Engineer: The target is a response regulator from Nitrososphaerota, possibly just one domain of it: MHIRWIGCLVLSGRLGSRLSNNDRIVSVVDDDIGTATLFHEALRQNIDGVLVFSFTDPVMAFEHFVENKENYALVIADLRMPGLNGLELLKKVKTSNPNVRTILMSAYNFEEDILFLKYMEEGIIDSTIEKPVTMNRLYQRVREELDVH

The starting binder is a nanobody, numbered sequentially along its chain: QVQLVESGGGLVQAGGSLRLSCAASRRISIFFAMAWFRQAPGKEREFVAKIWINSGSTTYGDSVKGRFTISRDKGKNTVYLQMDSLKPEDTAVYYCAASNMRGATGLESHYDYWGQGTQVTVSS

The two are predicted to dock like this:
Amino acid sequence: MHIRWIGCLVLSGRLGSRLSNNDRIVSVVDDDIGTATLFHEALRQNIDGVLVFSFTDPVMAFEHFVENKENYALVIADLRMPGLNGLELLKKVKTSNPNVRTILMSAYNFEEDILFLKYMEEGIIDSTIEKPVTMNRLYQRVREELDVH
Amino acid sequence: QVQLVESGGGLVQAGGSLRLSCAASRRISIFFAMAWFRQAPGKEREFVAKIWINSGSTTYGDSVKGRFTISRDKGKNTVYLQMDSLKPEDTAVYYCAASNMRGATGLESHYDYWGQGTQVTVSS
Repeated sequence: MHIRWIGCLVLSGRLGSRLSNNDRIVSVVDDDIGTATLFHEALRQNIDGVLVFSFTDPVMAFEHFVENKENYALVIADLRMPGLNGLELLKKVKTSNPNVRTILMSAYNFEEDILFLKYMEEGIIDSTIEKPVTMNRLYQRVREELDVH
Repeated sequence: QVQLVESGGGLVQAGGSLRLSCAASRRISIFFAMAWFRQAPGKEREFVAKIWINSGSTTYGDSVKGRFTISRDKGKNTVYLQMDSLKPEDTAVYYCAASNMRGATGLESHYDYWGQGTQVTVSS
């Protein structure tokens, strides 16, 4: 079965599996299914010790986060998404669990985005990645964020 | 694209002063931190100073503490390194760097953007 969704994609190597207390979750949230799929496979294959979940719908991404809050280590969100944009999603995540790491991704120049600057100051965003990004740079940043104590 | 351009390097006598500038092509408020590193011939690149762009808080390498001061001017999108009481061992190429990581330290891998460097030479 080919699975191509618009707005409600959940990608996981362990979809439907029960989580243990030691499982660490990394999620990728990007409304572009091509990007979400690419990052999902790249992270799953190259970052040890994590379960990768990917979403094209930020509302579903937040619902999954709430259900699995204790296992979440990192959320990676694209800035521009319909419904709930990346800034809003990361604010909700960080407010719910301040220990979860947050990465904002965007092809846009952030200089004039007042909300972005505010959330940087408030610690809602732990780091940013500007697109396009090499896969090696993506792995490096993810490893660095997962190693923060 | 982010570009960082250093200036203000040159030749100076020991005990003298120089001020380096790093001009960014974008508003520096989009970075969590900016830093200076240096590399002397035949040595590894070394952390010099870091400034948190929002708070203005600073951190210094042990070898420059008390002699060097990092500062920023958000309005000019520029970071400065005031170097006083210069010694011959301060001779190096000085690099400006900027980080997209809130947890950035003195590790090179924490910095996303780098300038081309400016030469500082301190003569005896």

Where does it sit?

Analyst: On a face of helices, strands and loops. The target offers acidic Glu111, Asp126, Glu130 and Glu144, basic Arg101, Arg137 and Arg141, and nonpolar Met120 and Ile125. The binder reaches it mainly through CDR1 and CDR3. Every structure and binding outcome here is a prediction from a modelled interface, not a measurement.

Engineer: What does G103S in CDR3 do?

Analyst: The modelled interaction gets stronger. Glycine has no stable contact, whereas serine hydrogen-bonds to the target's Arg101 and rests against its Val148. A small polar side chain seems to make use of an idle position. This mutant becomes the parent sequence, against which edits are judged until another improves on it.

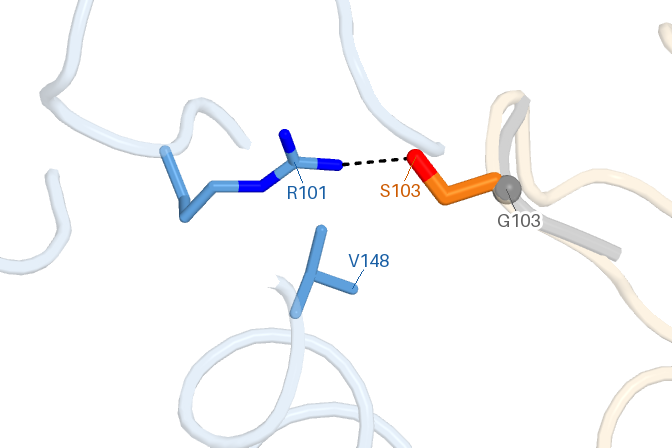
G103S beside target Arg101 and Val148, with the old side chain gray, the new one orange and target residues blue. Here and below, any dashes link polar atoms that lie close in one sampled model; some don't hold up in repeat predictions, and the text doesn't count them.

Engineer: And N54S, in CDR2?

Analyst: It is predicted to be tolerated, with no real change. Asparagine lies against the target's Glu121, and the shorter serine only grazes it, which suggests that this contact contributes little. The parent sequence keeps Asn54.

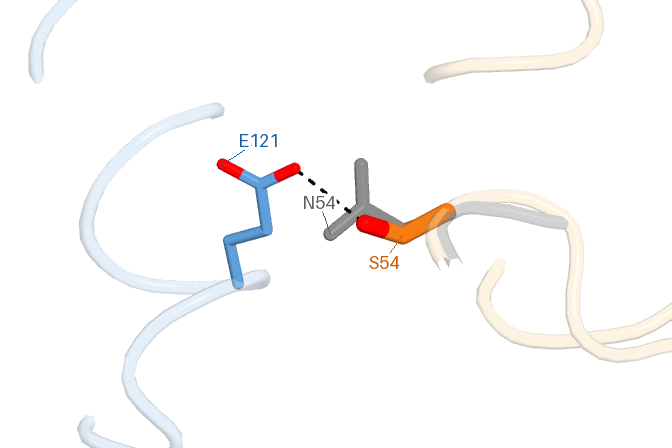
N54S with target Glu121.

Engineer: How does H110T fare in CDR3?

Analyst: That edit is computed to be unfavorable. Histidine sits against the target's Glu144, which threonine hardly reaches. The binder's Ser109 gains a backbone hydrogen bond to target Gln140, but its Ser103 loses the bond to target Arg101, so the cost may spread along the loop. His110 stays.

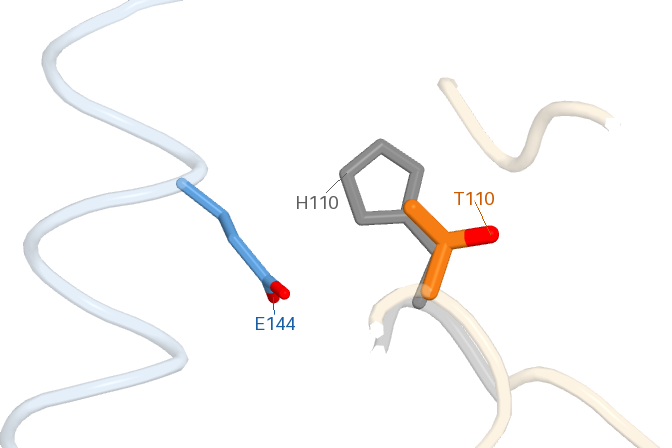
H110T with target Glu144.

Engineer: What about a larger ring there, H110Y?

Analyst: The modelled interaction gets weaker. Tyrosine leans on the target's Glu144 just as histidine does, so the contacts don't explain the loss. Touching that residue is evidently not enough, and the edit is dropped.

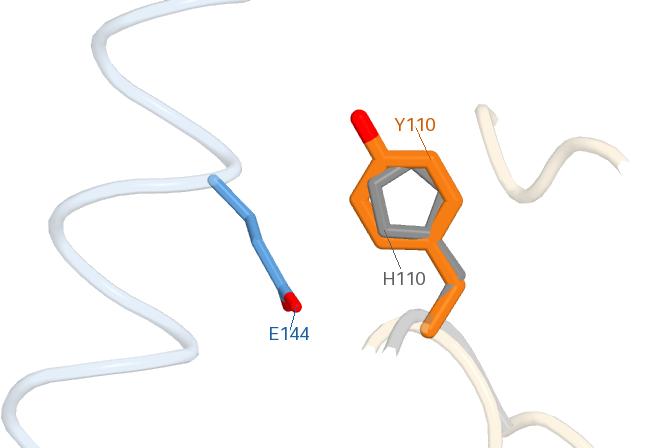
H110Y with target Glu144.

Engineer: And a small side chain, H110S?

Analyst: It is predicted to be damaging. Serine holds no lasting contact with the target, and the bond from binder Ser103 to target Arg101 disappears. Histidine may suit Glu144 because its compact ring can carry a positive charge, unlike any of these replacements, though that is an inference. The parent sequence is unchanged.

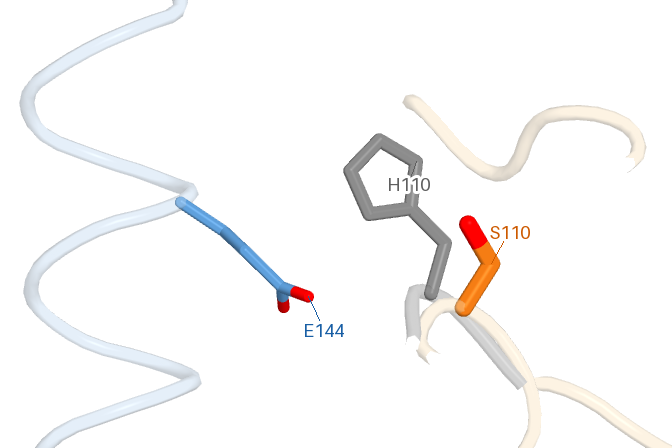
H110S with target Glu144.

Engineer: What happens with N100R, also in CDR3?

Analyst: The edit is predicted to be advantageous. Asparagine lies against the target's Thr128 and pairs with it backbone to backbone. Arginine preserves that arrangement and extends to the target's Glu130, forming a salt bridge. The added charge pairing probably outweighs the packing lost between binder Met101 and target Arg141, and between binder Ser109 and target Gln140. Arg100 joins Ser103 in the parent sequence.

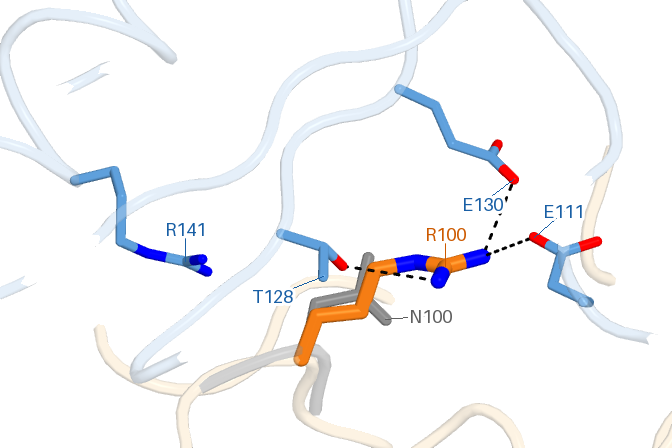
N100R with target Glu111, Thr128, Glu130 and Arg141.

Engineer: Does L107S, further along that loop, matter?

Analyst: The modelled interaction stays about the same. Neither leucine nor serine makes a persistent contact with the target, which may be why trading a greasy side chain for a polar one has so little effect. Leu107 remains.

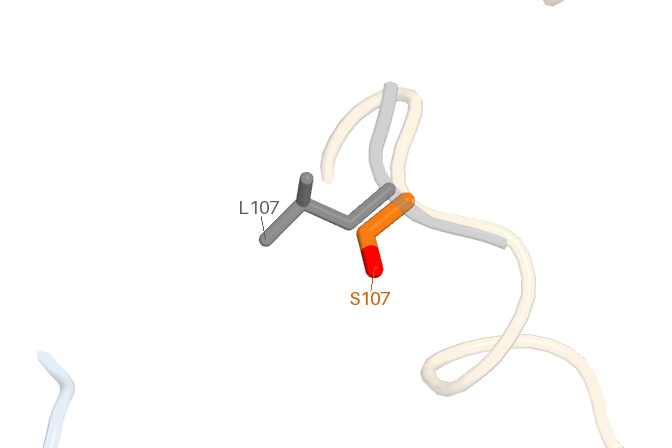
L107S, with no target residue close enough to be drawn.

Engineer: What comes of S109R in CDR3?

Analyst: It is computed to be neutral. Serine hydrogen-bonds to the target's Glu144. Arginine instead lies along that glutamate, forms a salt bridge with it and makes a backbone hydrogen bond to target Gln140. Perhaps restraining and desolvating a long charged side chain cancels the benefit when a small one already supplies a polar partner. Ser109 is kept.

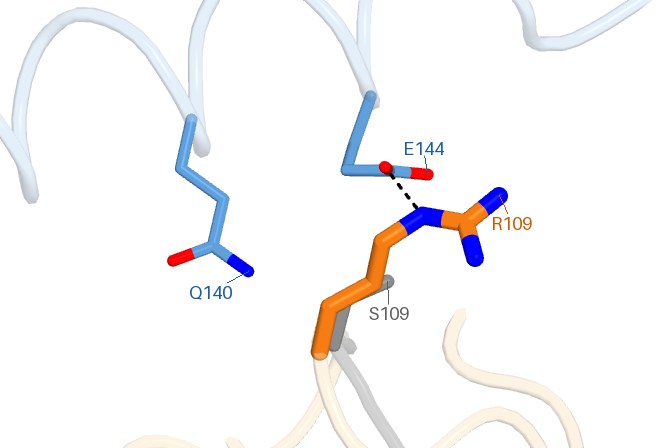
S109R with target Gln140 and Glu144.

Engineer: Over in CDR1, what about F31Y?

Analyst: The swap is predicted to be tolerated, without a gain. Both rings only brush the target's Met120, and the added hydroxyl finds no partner on the target. The parent sequence retains Phe31.

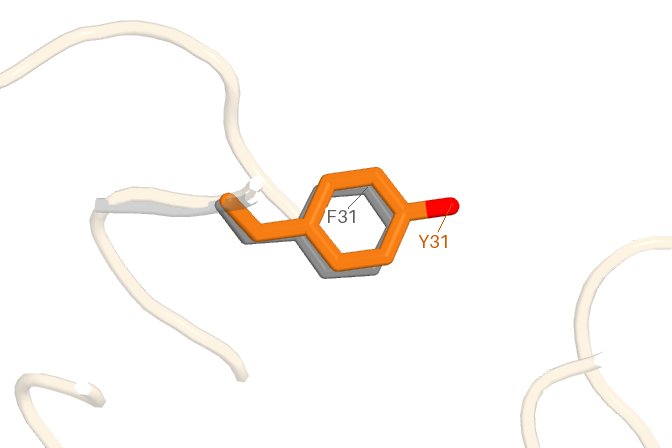
F31Y, with no target residue near enough to be shown.

Engineer: How about D112Y in CDR3?

Analyst: The modelled interaction gets much weaker. Aspartate forms salt bridges with the target's Arg137 and Arg141, plus a backbone hydrogen bond to Arg137. Tyrosine retains only the packing against Arg137. Elsewhere, binder Met101 trades contact with target Glu145 for Arg141, and binder Ser103 loses its bond to target Arg101. Removing the negative charge from this basic patch is the likeliest cause. Asp112 stays.

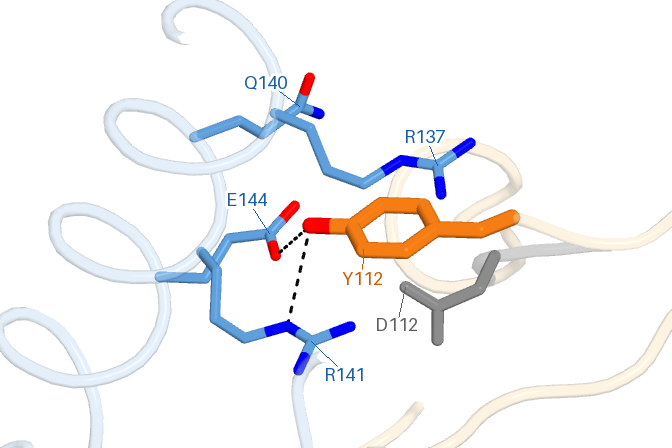
D112Y with target Arg137, Gln140, Arg141 and Glu144.

Engineer: What does S103G do, now that the binder has Arg100?

Analyst: The reversal is computed to be unfavorable. Serine's hydrogen bond to target Arg101 and its contact with Val148 vanish, leaving glycine just skimming target Asp126. Binder Arg26 picks up a hydrogen bond to target Asn109, apparently too little to compensate. Serine is thus favored with either residue at position 100, and it stays.

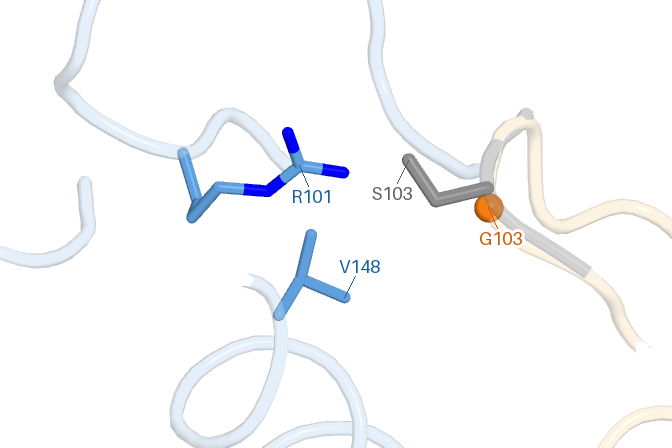
S103G with target Arg101 and Val148.

Engineer: And S29L, in CDR1?

Analyst: This one is computed to be favorable. Serine and leucine alike make only glancing contact with the target's Leu117 and Met120, and binder Met101 loses its packing against target Ser127, so the contacts don't account for the gain. Leucine might suit those nonpolar neighbors or help shape the loop. Leu29 enters the parent sequence.

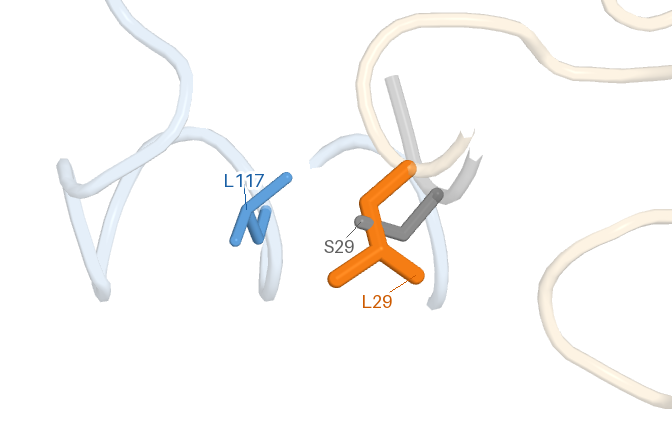
S29L with target Leu117.

Engineer: What is the effect of R102L in CDR3?

Analyst: It is predicted to be severely damaging. Arginine rests against the target's Gly123 and Asp126, holding the latter through a salt bridge and a backbone-to-backbone hydrogen bond. The leucine mutant has no reliable modelled placement, so its contacts are unknown. Although arginine sits near the like charges of target Lys94 and Arg101, its pairing with Asp126 seems to matter more. Arg102 is retained.

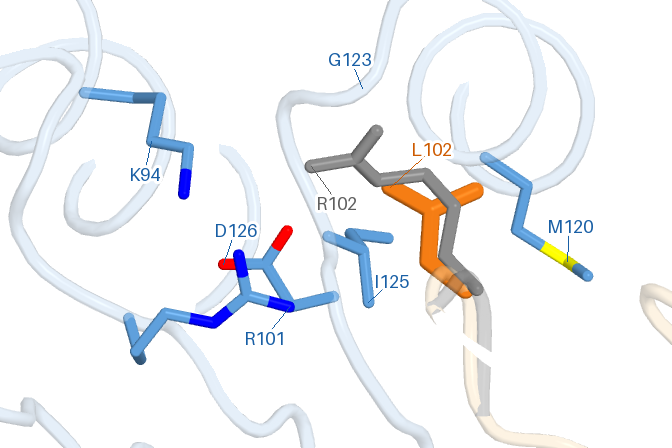
R102L, laid onto the parent sequence's pose, with target Lys94, Arg101, Met120, Gly123, Ile125 and Asp126.

Engineer: And F32R, in CDR1?

Analyst: Here the modelled interaction gets far weaker. Phenylalanine nestles against the target's Met120, Ile125, Asp126 and Ser127. With arginine, the predicted position of the binder is too uncertain to describe contacts. A flat hydrophobic ring plausibly fits this partly nonpolar patch better than a flexible charged chain, even with an aspartate nearby. Phe32 stays.

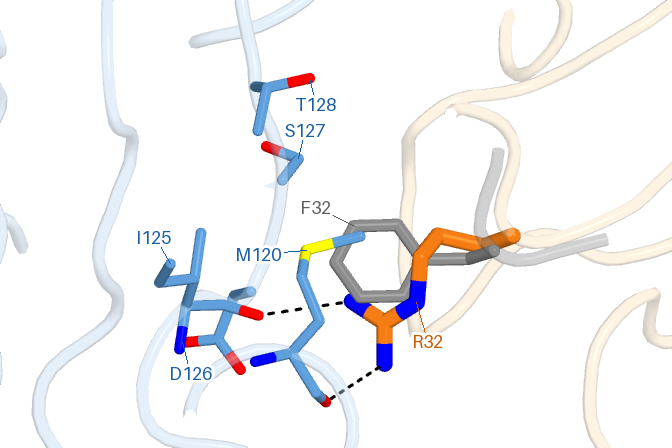
F32R with target Met120, Ile125, Asp126, Ser127 and Thr128.

Engineer: How does H110Y fare with Leu29 and Arg100 in place?

Analyst: It is again predicted to be damaging. Either ring lies against the target's Glu144, but this time binder Ser109 loses its hydrogen bond to that glutamate, while binder Met101 regains contact with target Ser127. The lost bond may contribute, though tyrosine's earlier setback comes without it. His110 is kept.

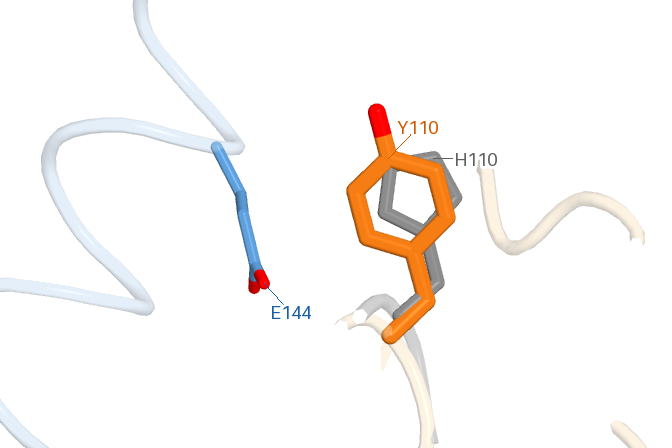
H110Y with target Glu144.

Engineer: Which design comes out best overall?

Analyst: The one carrying S29L, N100R and G103S. Its modelled interaction is far stronger than the starting binder's, and its interface is predicted with confidence. Its sequence is: QVQLVESGGGLVQAGGSLRLSCAASRRILIFFAMAWFRQAPGKEREFVAKIWINSGSTTYGDSVKGRFTISRDKGKNTVYLQMDSLKPEDTAVYYCAASRMRSATGLESHYDYWGQGTQVTVSS

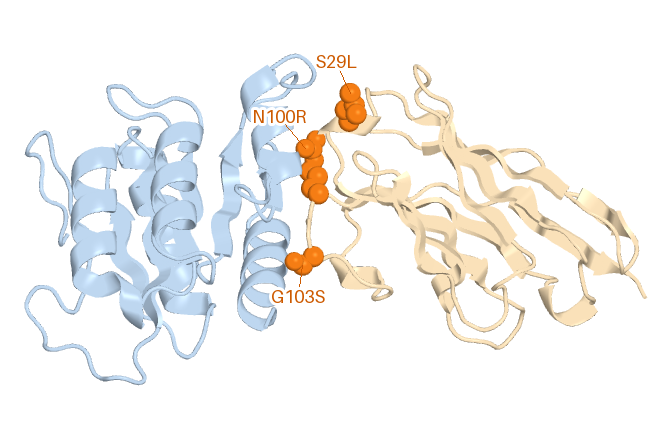
The whole final complex, with the target pale blue, the binder pale orange and side chains that differ from the start as orange spheres.

Engineer: So what does this target want from a binder?

Analyst: The predictions favor charges matched to each patch, together with an aromatic contact. Binder Arg102 pairs with target Asp126, Asp112 with target Arg141, and Arg100 with target Glu130, while Phe32 covers target Met120 and Ile125. They also favor a small polar serine at 103 facing target Arg101, histidine at 110 beside target Glu144, and leucine at 29, for less clear reasons. Binder Arg26 and Arg27 engage target Glu111, but no mutant tests them.

Binder positions 31, 54, 107 and 109 accept the replacements tried without a predicted gain, and 109 shows that an extra salt bridge need not help. Above all, the predictions argue against removing the charge at 102 or 112, or swapping the ring at 32 for arginine. They also disfavor glycine at 103 and threonine, serine or tyrosine at 110.